The target was a DUF2553 domain-containing protein from Neobacillus; the sequence used may be a single domain of it.

Target sequence: MDYSYEELVRDIKMGHEIEFSYKGKIYGTLNVKEGFGLGENNKEFVFYKNPQELLDNGTINGKKLKDIWDKVEIITIF

The binder was a nanobody of 114 residues, and both chains are numbered sequentially from their first residue.

Starting binder sequence: QVQLVESGGGLVQAGGSLRLSCAASGSISGANAMGWYRQAPGKQRELVAAIFSDGTINYADSVKGRFTLSRDNAKNTVYLQMNSLKPEDTAVYYCNVRLGGIYWGQGTQVTVSS

Folding the sequences together gives this model.
């Protein structure tokens, strides 16, 4: 596997923003003054107070990132 | 939600100028970041110019002194003035706005001939 869930956790906590695809749609994370965001590109994101809350509670199609990560494809790490 | 539409791309001779426009469907005055990225064939998308929420304006080293980023909040539009264009500036240019999400335009092709 080229980019693991453990690498995602490390990179989000370091402040990186990740763009990835899942089932034909493109998603991303944000690290901005308002918080840590997760959502589909070109749509509004859901924001969390810190990286761990995003990782614990963030969902795509009702599934947590941990549960789908083996099916994603990384596009860009910012 | 915001939709972004780029315009102003085209074919231009080296040394020429183009002005790219990015029209937003709603207010961008509260954005965390806005600007332009570009992607040449076979390369990753790279930052060209952006303004961030702290007021910082960053340019890629390869465009400093030649490109100027500006915004018109009343028109919800972001501009990229590109002067002294070089063949290596050839790419698809994408507008990007970070405002409650990540928004990208469809891109506009810039081709600089020698």
């Amino acid at each position: 596997m080229d980019y693991s869930y453990e690498e995602l956790v490390r990179d989000i906590k370091m402040g990186h923003e990740i763009e990835f695809s899942y089932k034909g749609k493109i998603y991303g994370t944000l690290n901005v003054k308002e918080g840590f965001g997760l959502g589909e590109n070109n749509k509004e994101f859901v924001f969390y107070k810190n990286p761990q809350e995003l990782l614990d509670n963030g969902t795509i199609n009702g599934k947590k990132l941990k549960d789908i990560w083996d099916k994603v494809e990384i596009i860009t790490i910012f | 939600q915001v939709q972004l539409v780029e315009s102003g791309g085209g074919l231009v001779q080296a040394g020429g100028s183009l002005r790219l426009s990015c029209a937003a469907s709603g207010s961008i005055s509260g954005a965390n970041a806005m600007g332009w990225y570009r992607q040449a064939p076979g390369k990753q998308r790279e930052l060209v110019a952006a303004i961030f929420s702290d007021g910082t304006i960053n340019y890629a080293d390869s465009v400093k002194g030649r490109f100027t980023l500006s915004r018109d909040n009343a028109k919800n539009t972001v501009y990229l003035q590109m002067n002294s264009l070089k063949p290596e500036d050839t790419a698809v240019y994408y507008c990007n706005v970070r405002l409650g999400g990540i928004y990208w335009g469809q891109g506009t092709q810039v081709t600089v001939s020698s």

The site on the target combined strand residues (Glu17, Glu19, Leu30, Asn31, Val32, Phe47, Ile75, Thr76 and Phe78) with loop residues (Lys33, Glu34, Asn41, Asn42, Lys43, Glu44 and Phe45). It therefore offered greasy and aromatic surface next to several acidic side chains. In the starting model, CDR3 of the binder did most of the work. Binder Arg98 formed a salt bridge with target Glu17 and lay against target Leu30, binder Ile102 covered target Leu30 and Phe45, and binder Tyr103 rested on target Asn42 and Lys43. Backbone hydrogen bonds tied binder Gly100 to target Phe45, and binder Ile102 and Trp104 to target Asn42. Outside CDR3, binder Asn32 contacted target Val32 and Glu34, binder Gln1 met target Lys43, and binder Tyr37 met target Phe78. All structures and all effects on binding described here were computed, not measured. Each trial was compared with the parent, the best design up to that point.

Trial 1 combined two CDR3 mutations in the binder, R98F and G101M. The pair scored far below the parent, which was kept. Arg98 had paired with target Glu17, and Gly101 had only grazed target Leu30, Lys43 and Phe45. Phenylalanine cannot supply the lost positive charge, which may have contributed, but the model gave no reliable placement for the variant and the two effects cannot be separated.

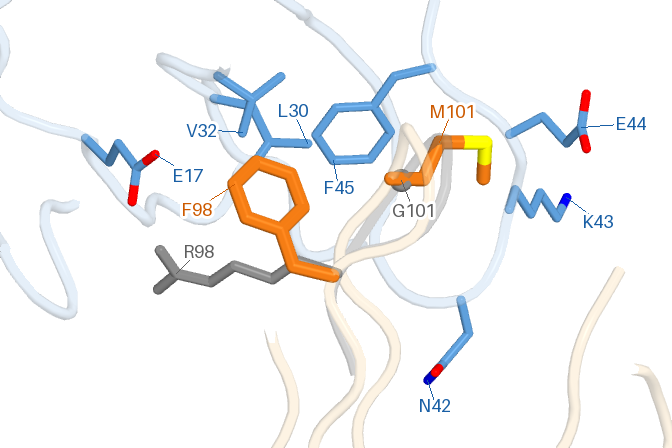
Close-up of R98F and G101M laid onto the parent's pose, with old side chains in gray, new ones in orange, and target residues including Glu17, Leu30, Lys43 and Phe45 in blue. Only one of the repeated predictions is pictured each time, with dashes for its possible hydrogen bonds; the description keeps to bonds found in a majority of the models.

Trial 2 tested G100P in CDR3 of the binder. This single mutation was predicted to be severely damaging, and the parent stayed in place. Gly100 had shared a backbone-to-backbone hydrogen bond with target Phe45. Proline lacks the backbone N–H of other residues and is rigid, so it may have disturbed this stretch, although no dependable pose was available to confirm it.

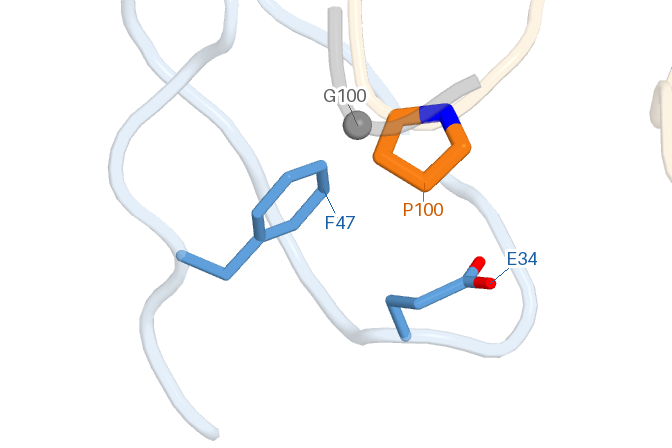
Close-up of G100P in the binder, with target residues Glu34 and Phe47.

Trial 3 paired T56S in CDR2 with G100L in CDR3. The double mutant outperformed the parent in silico and became the new parent. Residue 56 had no steady target contact before or after. Leu100 kept the backbone hydrogen bond to target Phe45 and added packing against target Glu34, Glu44 and Phe47, a plausible source of the gain, though T56S was not tested alone. Binder Asn32 also switched its hydrogen bond from target Glu34 to Glu17.

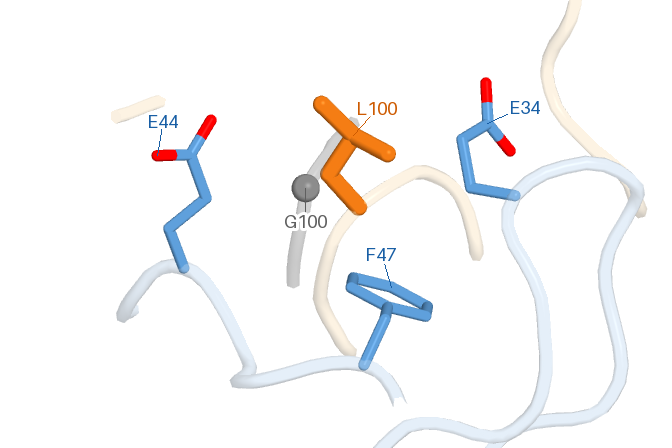
Close-up of G100L in the binder, with target residues Glu34, Glu44 and Phe47.

Trial 4 carried R98D and L100Y, both in CDR3. Affinity was expected to fall sharply, and the parent was retained. Arg98 had bridged to target Glu17 and packed on target Leu30 and Phe78, while Leu100 had covered target Glu34, Glu44 and Phe47. Aspartate would place a negative charge where a positive one had faced Glu17, a likely liability. The share due to L100Y is unknown, since the variant's interface was not modelled with confidence.

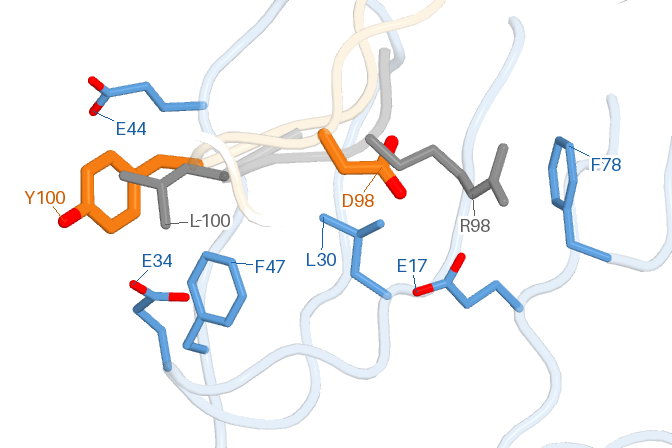
Close-up of R98D and L100Y in the binder, with target residues including Glu17, Leu30, Glu34, Glu44, Phe47 and Phe78.

Trial 5 introduced L100R and I102L, again in CDR3. Together they were predicted to bind better than the parent and were carried forward. Arg100 formed salt bridges with target Glu34 and Glu44, still packed on target Glu34 and Phe47, and kept the backbone bond to Phe45. Leu102 gave up contacts with target Gly28 and Asn41 but reached target Phe78, while holding Leu30, Phe45 and the backbone bond to Asn42. The new charge pairing probably helped, but the trial did not divide the credit.

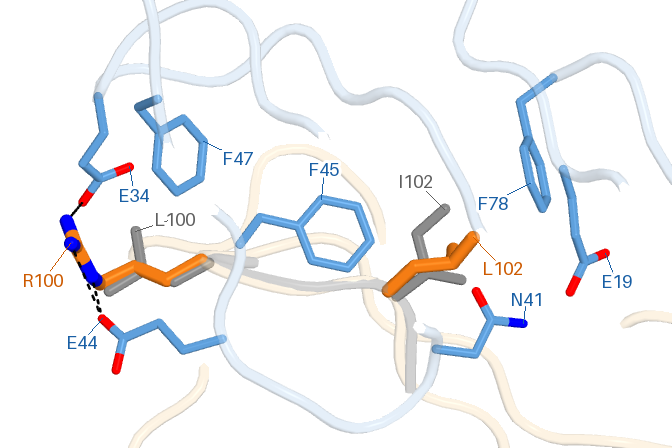
Close-up of L100R and I102L in the binder, with target residues including Glu34, Glu44, Phe45, Phe47 and Phe78.

Trial 6 joined N96L with G101F in the binder's CDR3. The combination scored far below the parent and was dropped. Asn96 had packed on target Phe78, and Gly101 had made only slight contact with target Leu30, Lys43 and Phe45. The bulk of phenylalanine in place of glycine may have been hard to accommodate, but the new contacts could not be modelled reliably and neither mutation can be singled out.

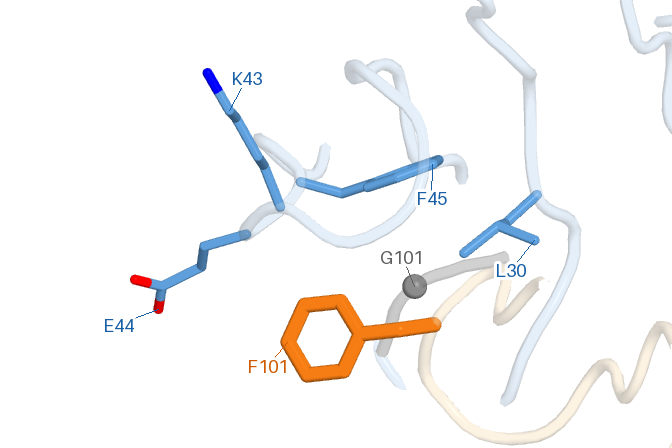
Close-up of G101F in the binder, with target residues Leu30, Lys43, Glu44 and Phe45.

Trial 7 changed one CDR3 residue, Y103A. It was predicted to be strongly damaging, so the parent was unchanged. Tyr103 had packed on target Asn42 and Lys43. Alanine is far smaller and has no aromatic ring, which probably left much of that surface uncovered, although the variant had no trustworthy pose.

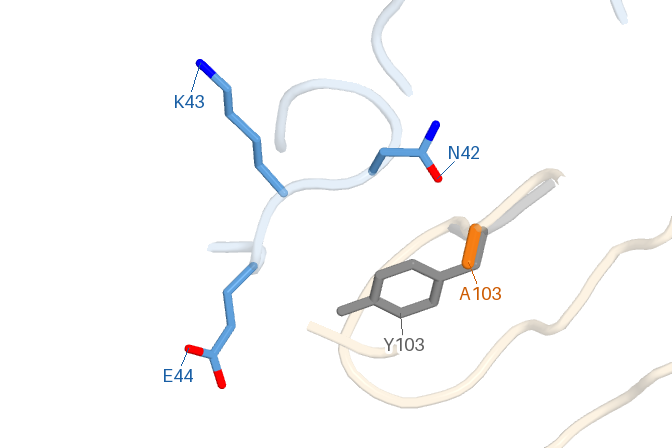
Close-up of Y103A in the binder, with target residues Asn42, Lys43 and Glu44.

Trial 8 tested R98H alone. The mutation was predicted to be advantageous, and the histidine variant became the parent. Arg98 had formed a salt bridge with target Glu17 and packed on target Leu30 and Phe78. His98 kept both packing contacts and met Glu17 through a hydrogen bond instead, while binder Asn96 lost its firm packing on Phe78. The contacts show that histidine could preserve the main interactions, but not why it scored higher.

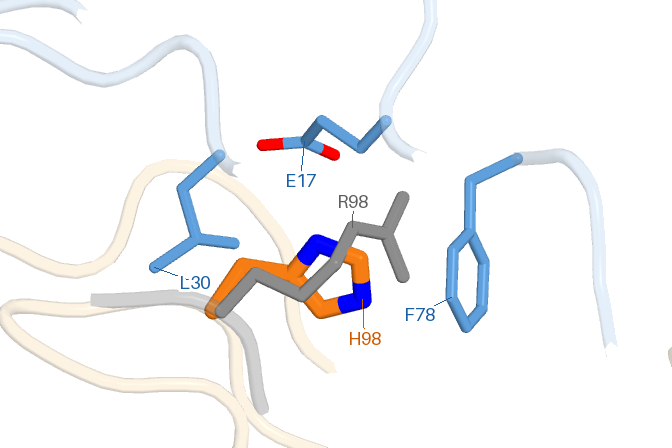
Close-up of R98H in the binder, with target residues Glu17, Leu30 and Phe78.

Trial 9 replaced the CDR3 arginine with leucine, R100L. This reversal at one position underperformed the parent by a wide margin in silico and was rejected. Arg100 had made a salt bridge with target Glu34, packed on target Glu34, Glu44 and Phe47, and held the backbone bond to Phe45. Leucine has no charge with which to answer the acidic residues, a probable reason for the loss, though its own pose was unresolved.

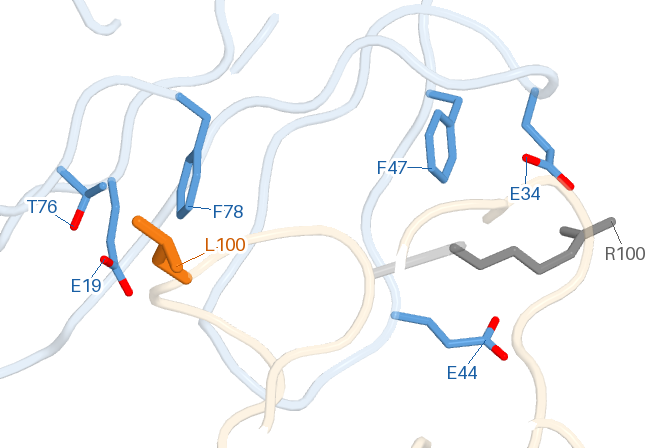
Close-up of R100L laid onto the parent's pose, with target residues including Glu34, Glu44 and Phe47.

Trial 10 combined G101N and L102Q in CDR3. The pair was expected to reduce affinity greatly, and the parent remained. Leu102 had packed on target Glu19, Leu30, Asn41, Phe45 and Phe78, whereas Gly101 had touched its neighbors only lightly. A polar glutamine suits such a largely greasy patch less well, which may account for part of the result; the absence of a confident model leaves the role of G101N open.

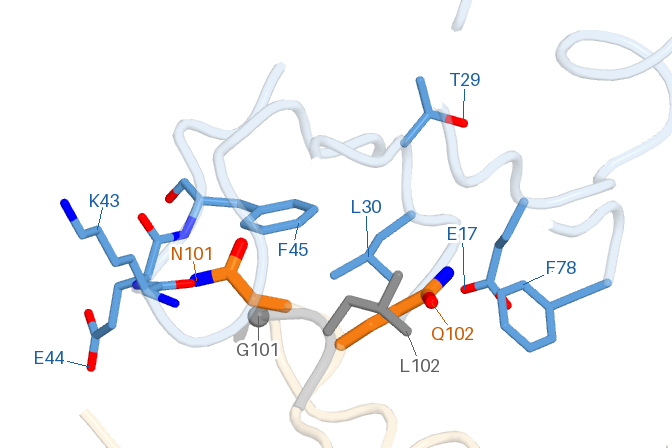
Close-up of G101N and L102Q laid onto the parent's pose, with target residues including Leu30, Lys43, Phe45 and Phe78.

Trial 11 brought together G30K in CDR1 and H98M in CDR3. The variant was predicted to bind worse than the parent, which was kept. Lys30 gained a hydrogen bond from its backbone to target Lys33, and binder Asn32 gained one to target Glu34. Met98 still packed on target Glu17, Leu30 and Phe78 but lost histidine's hydrogen bond to Glu17. That loss of polar pairing may have outweighed the gains, though placing a lysine near target Lys33 could also have contributed.

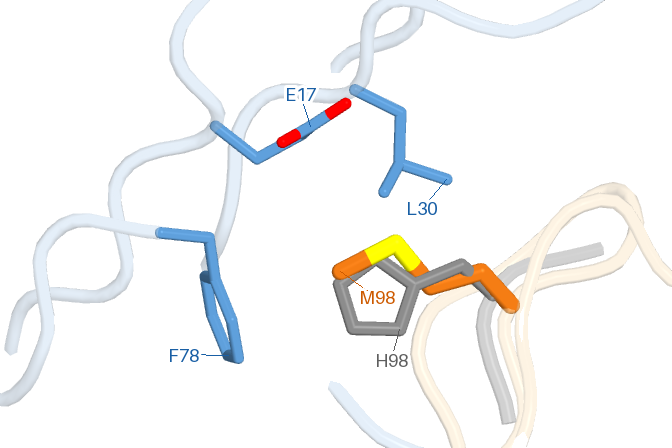
Close-up of H98M in the binder, with target residues Glu17, Leu30 and Phe78.

Trial 12 held N96D and L102V, both in CDR3. It scored far below the parent and was not adopted. Asn96 had made marginal contact with target Phe78, while Leu102 had packed broadly on target Glu19, Leu30, Asn41, Phe45 and Phe78. Valine is shorter than leucine and aspartate adds negative charge near an acidic site; either could have hurt, but no reliable pose showed which mattered.

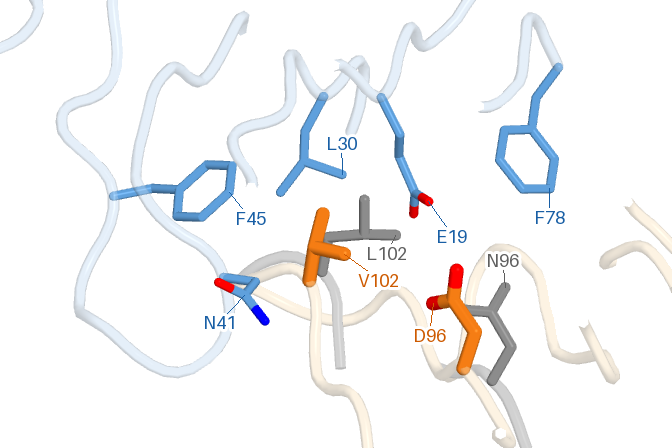
Close-up of N96D and L102V in the binder, with target residues including Glu19, Leu30, Phe45 and Phe78.

Trial 13 examined N96D by itself. Even alone, the mutation was predicted to be highly damaging, and the parent held. Asp96 sat close to target Glu19, and repulsion between the like charges is the likely problem. Elsewhere, binder Arg100 lost its packing on target Glu44 and its backbone bond to Phe45, and binder Gln1 lost target Lys43. New contacts from binder Asn32, Ala33 and Tyr37 to target Glu17, Phe78 and Ile75, respectively, did not compensate.

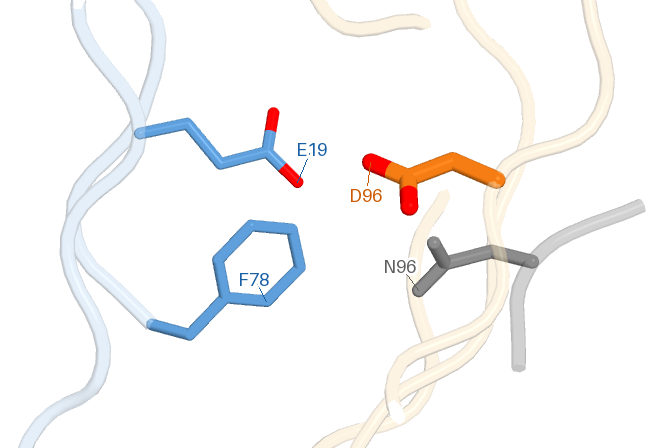
Close-up of N96D in the binder, with target residues Glu19 and Phe78.

Trial 14 coupled G30F in CDR1 with N96G in CDR3. In silico, the pair fell far short of the parent, which was retained. Both original residues had made only minor contact, Gly30 with target Lys33 and Asn96 with target Phe78. Those contacts do not explain so large a drop, and the variant's pose was too uncertain to add anything.

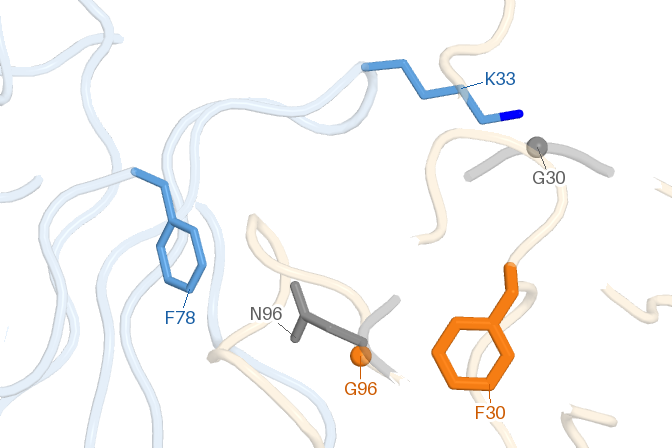
Close-up of G30F and N96G laid onto the parent's pose, with target residues Lys33 and Phe78.

Trial 15 made the small change Y103F in CDR3. It was expected to reduce affinity, though not drastically, and the parent stayed. Phe103 packed on target Asn42 and Lys43 just as Tyr103 had. The two side chains differ only by a hydroxyl group, so its polarity may have been useful here, but the listed contacts do not show how.

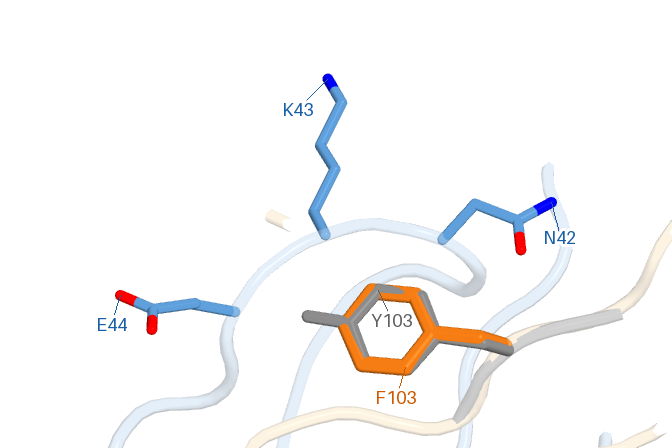
Close-up of Y103F in the binder, with target residues Asn42, Lys43 and Glu44.

Trial 16 applied G101Y and L102G to neighboring CDR3 positions. The result was a severe predicted loss, and the parent was kept. Glycine has no side chain to replace Leu102's packing on target Leu30, Phe45 and Phe78, a likely contributor. The bulky Tyr101 may have added to the damage, but its placement was not resolved.

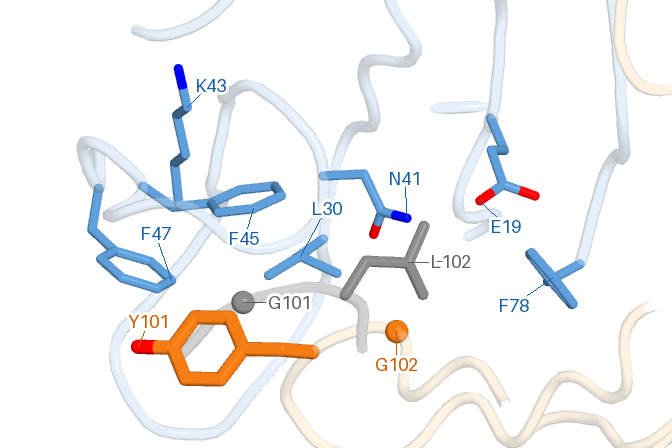
Close-up of G101Y and L102G in the binder, with target residues including Leu30, Lys43, Phe45 and Phe78.

Trial 17 combined R100L and L102V. The double mutant was predicted to bind far worse than the parent and was discarded. Here the pose was clear: Leu100 retained its packing on target Glu34, Glu44 and Phe47 and its backbone bond to Phe45, but the salt bridge with Glu34 was gone. Val102 kept target Leu30, Asn41, Phe45 and the backbone bond to Asn42, yet lost Glu19 and Phe78. Missing charge and reduced reach both fit the outcome, in unknown proportion.

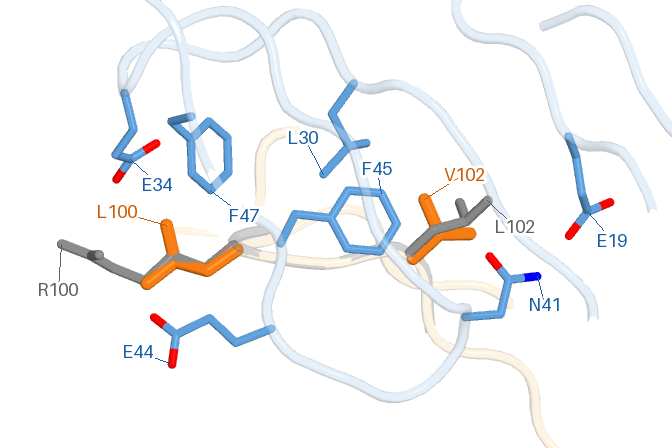
Close-up of R100L and L102V in the binder, with target residues including Glu19, Glu34, Glu44, Phe45 and Phe47.

Trial 18 paired G101S with L102N in CDR3. It scored far below the parent, which was left unchanged. Ser101 gained hydrogen bonds to the backbone of target Asn42 and Lys43, and Asn102 gained them to target Glu19 and Asn41. However, residue 102 no longer packed on target Leu30, Phe45 or Phe78, and binder Tyr103 lost target Lys43. The exchange of greasy contact for polar contact was probably unfavorable, although the two mutations were not separated.

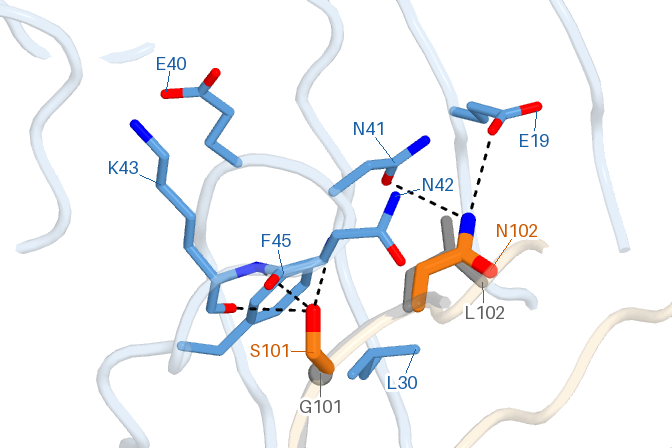
Close-up of G101S and L102N in the binder, with target residues including Glu19, Leu30, Asn41, Asn42, Lys43 and Phe45.

The best design overall was therefore the parent established in trial 8, which differed from the starting binder by T56S, R98H, G100R and I102L. It scored far above the start, and its interface was modelled with confidence. Besides the CDR3 contacts already described, binder Arg45 formed a salt bridge with target Glu19 and a hydrogen bond to target Thr76, and binder Trp104 contacted target Glu19, Asn42 and Phe78.

Final binder sequence: QVQLVESGGGLVQAGGSLRLSCAASGSISGANAMGWYRQAPGKQRELVAAIFSDGSINYADSVKGRFTLSRDNAKNTVYLQMNSLKPEDTAVYYCNVHLRGLYWGQGTQVTVSS

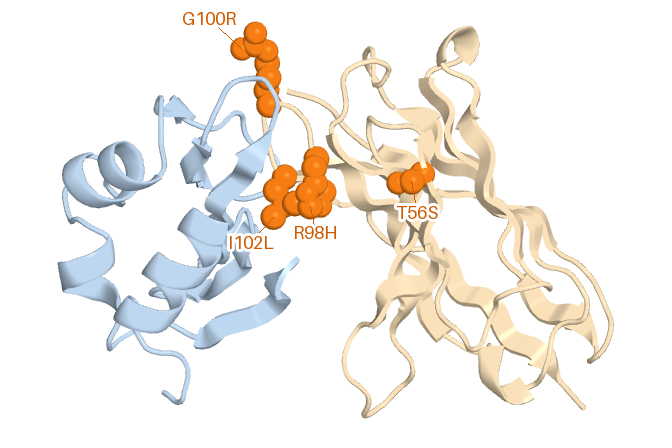
The whole final complex, with the target in pale blue, the binder in pale orange, and the side chains that differ from the start as orange spheres.

Overall, the predictions favor a binder whose CDR3 matches both the acidic and the greasy parts of this target. Position 100 appears to want a long, positively charged side chain facing target Glu34 and Glu44: arginine was much better than leucine in the direct comparison, and proline was strongly disfavored. Position 98 favors histidine, which can pair with target Glu17 while packing on Leu30 and Phe78. Arginine was workable there, while phenylalanine, aspartate and methionine appeared only in losing pairs. Position 102 seems best served by leucine over target Leu30, Phe45 and Phe78; valine, glycine and polar replacements all accompanied large losses, but always beside another mutation. Position 103 favors tyrosine against target Asn42 and Lys43, with phenylalanine a weaker substitute and alanine a poor one.

Two positions call mainly for restraint. Asparagine is best kept at 96, where aspartate alone was strongly disfavored near target Glu19. Glycine is the safer choice at 101, since every replacement there came with a large predicted loss, though none was tested alone. The chief things to avoid are added negative charge facing the target's glutamates, polar side chains in place of Leu102, and the loss of the aromatic ring at 103. The value of T56S remains unresolved, because it was tested only alongside G100L and made no steady contact with the target.